Student: Which surface does this minibinder cover on its target, a Roadblock/LAMTOR2 domain-containing protein from Micromonospora?

The target: MVAPDTLAGRPKITDPELQRASDEIVQGIQAEVENETSAVGAFYGDRAAQELIMVAGVSGMIADPKAELDEAIQGLAKEIVVSNMAAVEPGPLGGEASCGDGQTEEVPLGICVWADRGSVGMFVMYFSSRADAEAEFVTIRGQIEKRD

The starting binder: SEEAYNEDYDEMMAILEELERELEEAGDDEDAREFRAFIRRLRRRVERARENRVSARTIIRIFFFFFAVFYIRSDNGDLARALLRRFFRFLRRR

The predicted pose of the binder on its target:
Amino acid sequence: MVAPDTLAGRPKITDPELQRASDEIVQGIQAEVENETSAVGAFYGDRAAQELIMVAGVSGMIADPKAELDEAIQGLAKEIVVSNMAAVEPGPLGGEASCGDGQTEEVPLGICVWADRGSVGMFVMYFSSRADAEAEFVTIRGQIEKRD
Amino acid sequence: SEEAYNEDYDEMMAILEELERELEEAGDDEDAREFRAFIRRLRRRVERARENRVSARTIIRIFFFFFAVFYIRSDNGDLARALLRRFFRFLRRR
């Protein structure tokens, strides 16, 4: 997994404080994999446009992707409000995926989470909805989950 | 362990108390009031977490999810960044 400089046309936010915030969020996922091979966490967006996406992902060995997806959703729900999570087409990378709505401190969120045998990942679109997240899911996942 | 959990709670409360004191000294502009209100809600969550045995690290992640909103919306980003540096300093010891 990689954290590109641009994600779906959005620049990476390089402020050290947000890098630390994404690192803390990634730690919640790192316990979900065995033999971790990579971990990514970053924020993308434009402060002036109030556009913000948080991405987090860990690669490693995952015995049961569907169980891992369910655990990742349950873990996220302890940290933010999560609702209307439902399965979506995982795209060409395969595995299991779900998207839904969320909320943190009165801000609406669009959420997608995915898992396969080699990785688990998520992104959270701030000021957005499930529909917004679903629309970009395959593109965003494809830019994070490089299989080299 | 029970000892590690209590240490995480105590450190979190100490950080939040220090931040509240500094925000009281920072004055009464809109961003400072908003950040103080967030810190008070987070303190209440830490207290409930101790009572309900919710992990202190979960509360730290809740803070970071909200901080991104505050960072994007705040006109006083320097204040928010300065306060977070103190919070991160405590986290490094873990």
């Amino acid at each position: 997994m990689v954290a590109p400089d641009t994600l779906a046309g959005r620049p990476k936010i390089t402020d050290p404080e947000l890098q630390r915030a994404s690192d803390e969020i990634v730690q919640g996922i790192q316990a979900e994999v065995e033999n971790e091979t990579s971990a990514v966490g970053a924020f993308y967006g434009d402060r002036a446009a109030q556009e913000l996406i948080m991405v987090a992902g860990v690669s490693g060995m995952i015995a049961d992707p569907k169980a891992e997806l369910d655990e990742a959703i349950q873990g996220l729900a302890k940290e933010i409000v999560v609702s209307n999570m439902a399965a979506v087409e995982p795209g060409p990378l395969g595995g299991e995926a779900s998207c839904g709505d969320g909320q943190t401190e009165e801000v609406p969120l669009g959420i997608c989470v995915w898992a396969d045998r080699g990785s688990v990942g998520m992104f959270v679109m701030y000021f957005s909805s499930r529909a917004d997240a679903e629309a970009e899911f395959v593109t965003i996942r494809g830019q994070i989950e490089k299989r080299d | 362990s029970e000892e590690a959990y209590n240490e995480d709670y105590d450190e979190m409360m100490a950080i939040l108390e220090e931040l509240e004191r500094e925000l009281e000294e920072a004055g009464d502009d809109e961003d400072a009031r908003e950040f103080r209100a967030f810190i008070r809600r987070l303190r209440r969550r830490v207290e409930r977490a101790r009572e309900n045995r919710v992990s202190a690290r979960t509360i730290i992640r809740i803070f970071f999810f909200f901080f991104a909103v505050f960072y994007i919306r705040s006109d006083n980003g320097d204040l928010a960044r300065a306060l977070l540096r103190r919070f991160f300093r405590f986290l490094r010891r873990r």

Tutor: It covers a hydrophobic patch of target helices and strands, including I25, M54, L76 and Y126, bordered by charged residues such as E17, R20, E24, E79 and E105. The binder's third helix lies across it, flanked by the second and fourth. Every structure and binding effect we discuss is computed, not measured.

Student: The first binder mutant has F to L at position 64, F to E at position 65 and L to E at position 84. What happens?

Tutor: Predicted affinity is lower than for the starting design, our incumbent, and no reliable pose emerges. On the third helix, F64 originally rests on target A21 and E24, and F65 sits among I25, M54, L76 and I80. On the fourth, L84 touches target E17. Burying a carboxylate at 65 is probably costly, but the substitutions aren't separated.

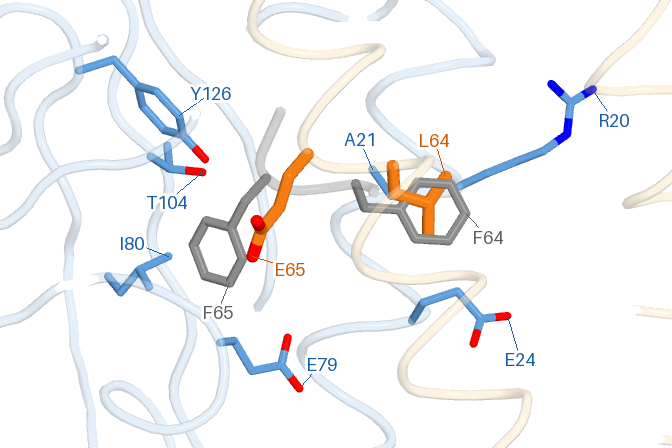
F to E at position 65 and F to L at position 64 near target A21, E24, I80 and Y126, with old side chains gray, new ones orange and target residues blue. Only one of the repeated predictions is pictured each time, with dashes for its possible hydrogen bonds; a bond that most other predictions lack is treated as absent in the text.

Student: What about I to A at position 72?

Tutor: Predicted affinity is about the same, so the incumbent stays. Late in the third helix, isoleucine touches target R47, Q50 and L52, whereas alanine meets F127. Bulk seems dispensable here.

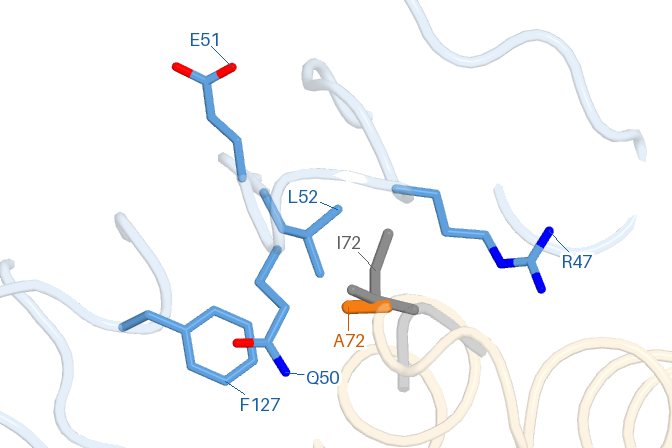
I to A at position 72, with target R47, Q50, L52 and F127.

Student: And V to W at position 69, R to Y at position 73 and S to Q at position 74?

Tutor: Together they lower predicted affinity and leave the placement uncertain. In the incumbent, V69 fits against target V107 and Y126, R73 leans on F127, and the loop residue S74 forms a backbone hydrogen bond with R47. Tryptophan may overfill the valine's space, though either companion could contribute.

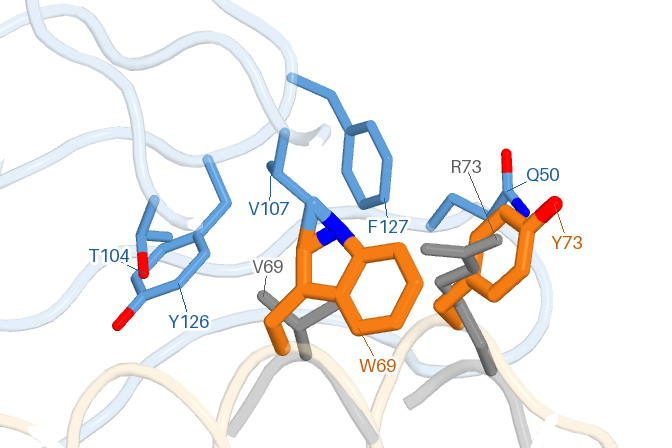
V to W at position 69 and R to Y at position 73, with target V107, Y126 and F127.

Student: Next is R to T at position 61, F to R at position 64 and F to Q at position 66.

Tutor: This mutant has lower predicted affinity, with no dependable pose. All lie in the third helix, where the incumbent's R61 forms a salt bridge with target E79, F64 covers A21, and F66 touches E105. Giving up that charge pair and aromatic packing together may be too much.

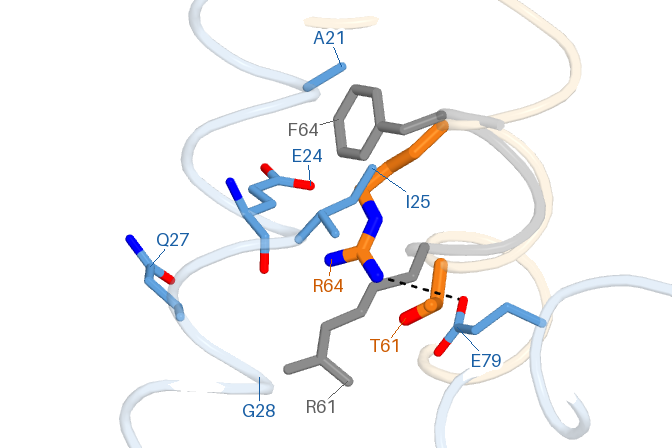
R to T at position 61 and F to R at position 64, with target A21, E24 and E79.

Student: How about R to D at position 61, F to S at position 66 and A to Q at position 68?

Tutor: Predicted affinity hardly moves. Aspartate replaces the salt bridge with a like charge near target E79. However, S66 hydrogen-bonds to target T104 and E105, Q68 reaches beyond F43 to L52 and Y126, and the binder's R57 pairs with target E24. These gains may offset the repulsion. The incumbent remains.

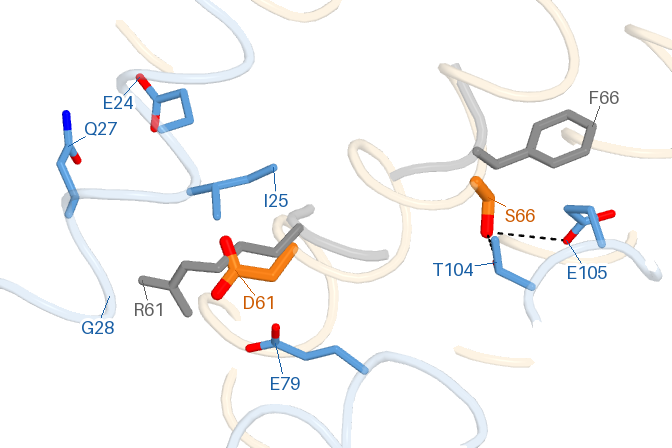
R to D at position 61 and F to S at position 66, with target E79, T104 and E105.

Student: What does V to I at position 69 do alone?

Tutor: It leaves predicted affinity essentially unchanged and isn't kept. Isoleucine retains target V107 and Y126 and adds T104, so there appears to be room for an extra carbon, without much reward.

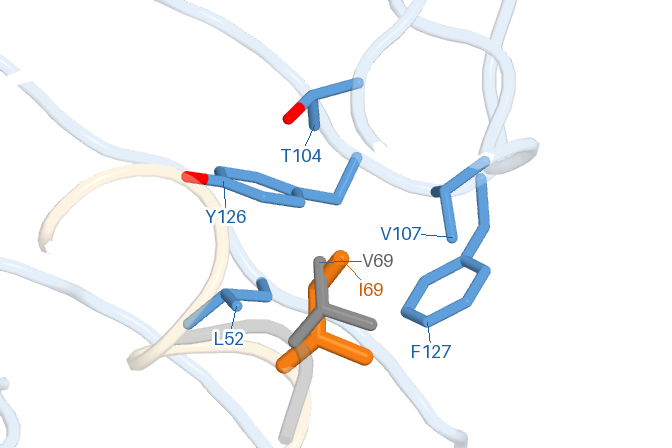
V to I at position 69, with target T104, V107 and Y126.

Student: Now F to A at position 38, R to E at position 61 and R to A at position 73?

Tutor: Predicted affinity drops, and the binder has no convincing placement. The alanines remove side chains that touch target E105, from the second helix, and F127, from the third. Glutamate at 61 could repel target E79, but the mutant with aspartate there holds level, so charge alone is an incomplete explanation.

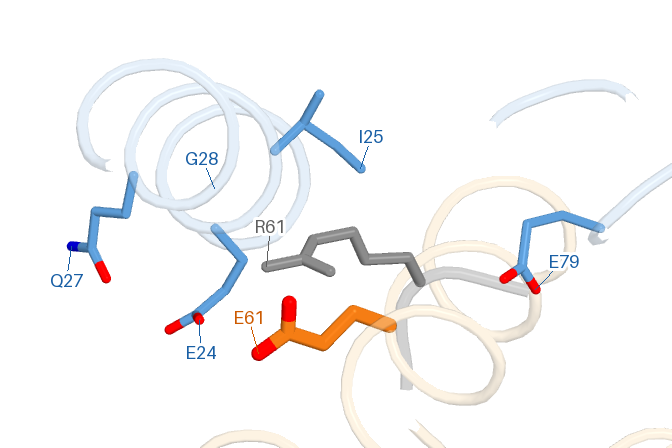
R to E at position 61, with target E24, G28 and E79.

Student: And F to L at position 64, R to Y at position 81 and F to N at position 88?

Tutor: The result is similar predicted affinity, and the incumbent stands. L64 still covers target A21 and E24. On the fourth helix, position 81 trades contact with target E17 for a hydrogen bond to D15, while N88 hydrogen-bonds to E17 where phenylalanine only rested against it. Since leucine is tolerated at 64 here, suspicion for the first mutant shifts toward its glutamates.

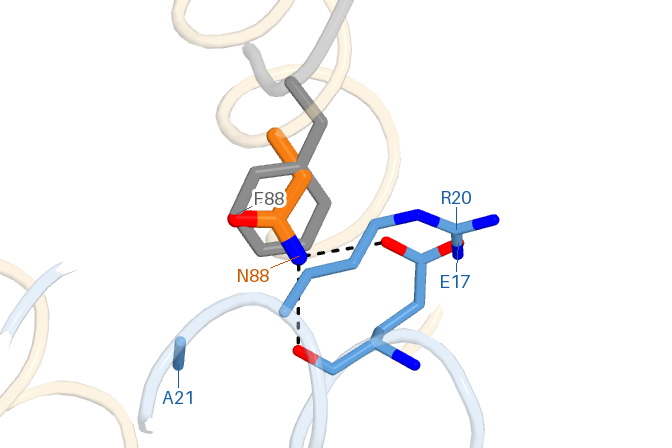
F to N at position 88, with target E17, R20 and A21.

Student: What follows from S to N at position 74, F to N at position 88 and R to E at position 92?

Tutor: Predicted affinity is higher, and this mutant becomes the incumbent. In the binder's tail, R92 sits near the like-charged target R20; glutamate removes that pairing without forming a steady contact. N88 hydrogen-bonds to R20 in place of the ring's packing, while position 74 loses its backbone bond to R47. Better electrostatics around R20 is plausible, but no substitution can take sole credit.

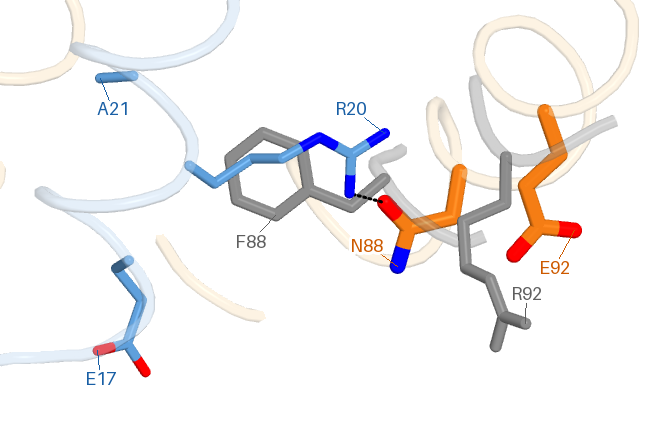
F to N at position 88 and R to E at position 92, with target E17, R20 and A21.

Student: On that incumbent, what about F to R at position 67?

Tutor: Predicted affinity is far lower, and the pose becomes unreliable. The third helix's F67 lies against target E17. Arginine might seem a natural partner for that acid, but the ring presumably supplies packing that a flexible, charged chain cannot.

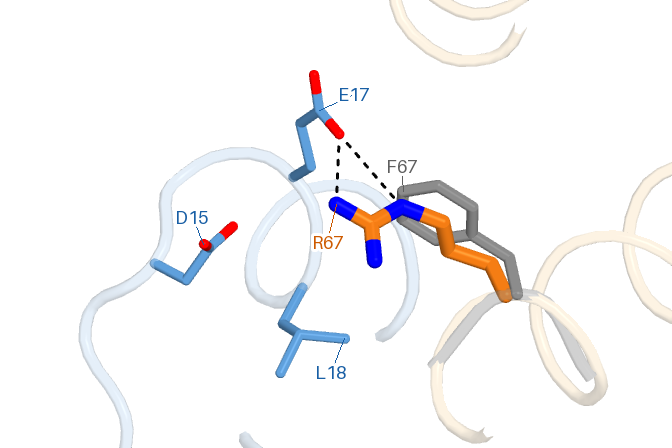
F to R at position 67, with target D15, E17 and L18.

Student: And F to L at position 65?

Tutor: Predicted affinity falls steeply, with no trustworthy pose. F65 nestles among target I25, M54, L76, E79 and I80, and has a backbone hydrogen bond with Y126. Leucine is hydrophobic too, so this pocket probably needs the ring's size and shape.

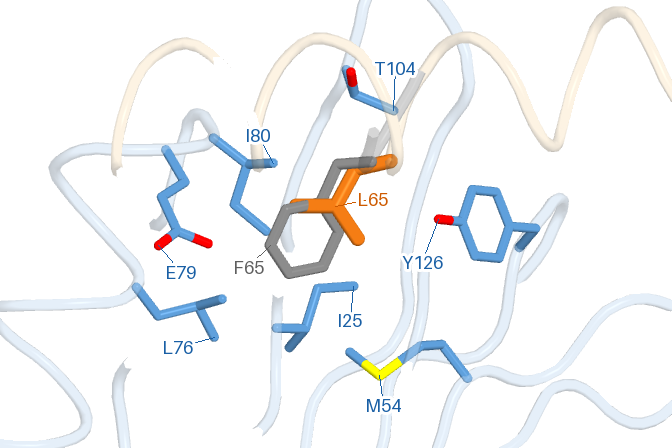
F to L at position 65, with target I25, M54, L76, I80 and Y126.

Student: What about R to K at position 61?

Tutor: There is little difference in predicted affinity, so arginine stays. Lysine loses touch with target E24 but keeps I25, G28 and the salt bridge to E79. Either long, positive side chain seems to serve.

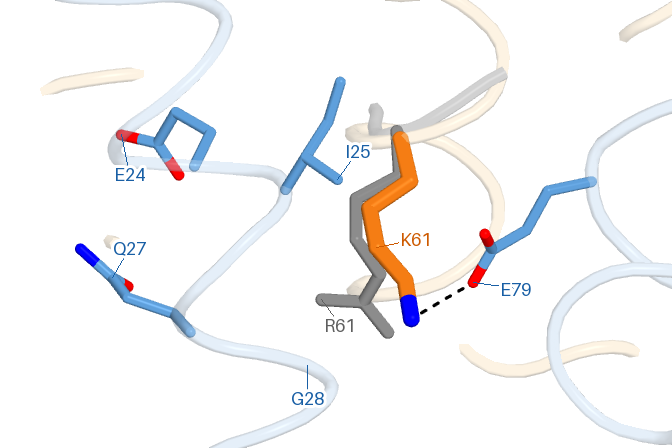
R to K at position 61, with target E24, I25, G28 and E79.

Student: How does Y to L at position 71 fare?

Tutor: Its predicted affinity is lower. From the third helix, tyrosine hydrogen-bonds to target D15 and E17 and lies against L18 and R47. Leucine keeps L18 and has a backbone bond with R47, but offers the acids no hydroxyl, which likely explains the decline.

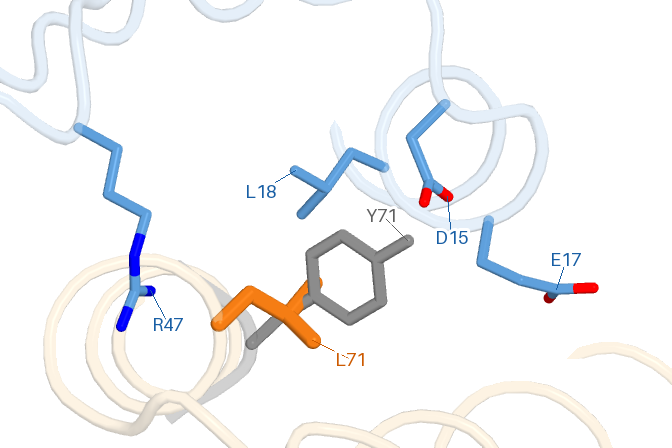
Y to L at position 71, with target D15, E17, L18 and R47.

Student: And F to M at position 66?

Tutor: That gives much higher predicted affinity and a new incumbent. Phenylalanine touches target T104 and E105, methionine just E105. Further along, the binder's F67 gains target L18, and Y71 gains I13 while ceasing to rest on E17. A flexible side chain may let the helix settle better, though the local contacts don't explain so large a gain.

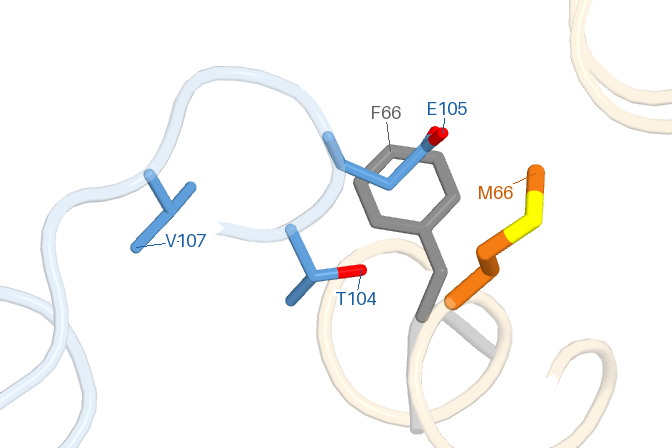
F to M at position 66, with target T104, E105 and V107.

Student: What about R to K at position 81?

Tutor: Predicted affinity stays roughly level, and the incumbent holds. Lysine still touches target E17 from the fourth helix but lacks arginine's salt bridge, suggesting that this bridge adds little.

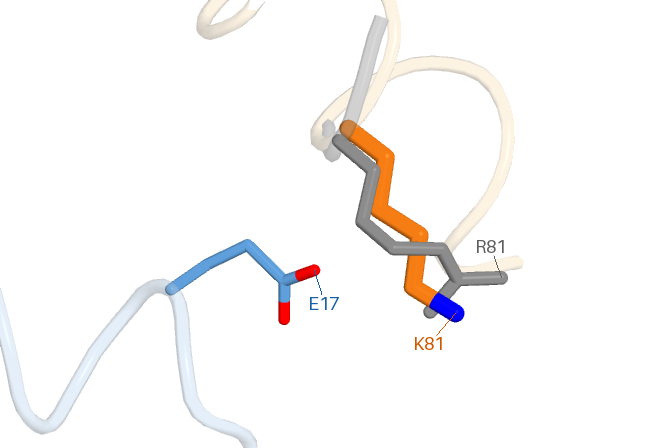
R to K at position 81, with target E17.

Student: And A to L at position 49?

Tutor: Predicted affinity is much lower. Neither side chain makes steady contact with the target from this spot in the second helix, although the binder's T58 loses target K78. The contacts say little about why; leucine may crowd the binder's own helices.

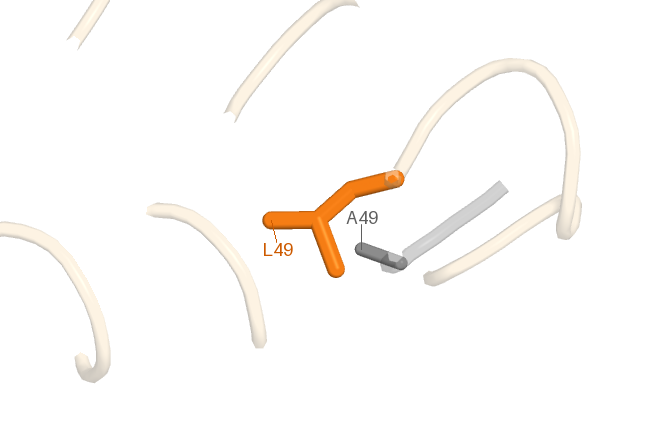
A to L at position 49, with no target residue close enough to be drawn.

Student: Which design comes out best overall?

Tutor: The one carrying F to M at position 66, S to N at position 74, F to N at position 88 and R to E at position 92. Its predicted affinity is far higher than the starting design's, and its interface is confidently modelled.

Its sequence: SEEAYNEDYDEMMAILEELERELEEAGDDEDAREFRAFIRRLRRRVERARENRVSARTIIRIFFFMFAVFYIRNDNGDLARALLRRFNRFLERR

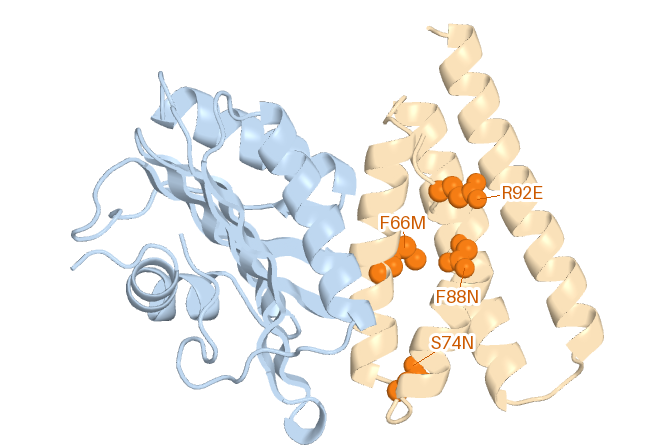
The whole final complex, with the target pale blue, the binder pale orange and side chains differing from the start as orange spheres.

Student: So what does this target want from a binder?

Tutor: The predictions favor a third helix carrying phenylalanine at 65 in the hydrophobic pocket, phenylalanine at 67 against target E17 and L18, and tyrosine at 71 bonding to target D15. They prefer methionine to phenylalanine at 66, and accept valine or isoleucine at 69 and arginine or lysine at 61. Near target R20, they favor polar 88 and acidic 92, as part of a set with asparagine at 74. They argue against shrinking 65, putting arginine at 67, swapping leucine into 71, or enlarging 49, even though it lies outside the interface.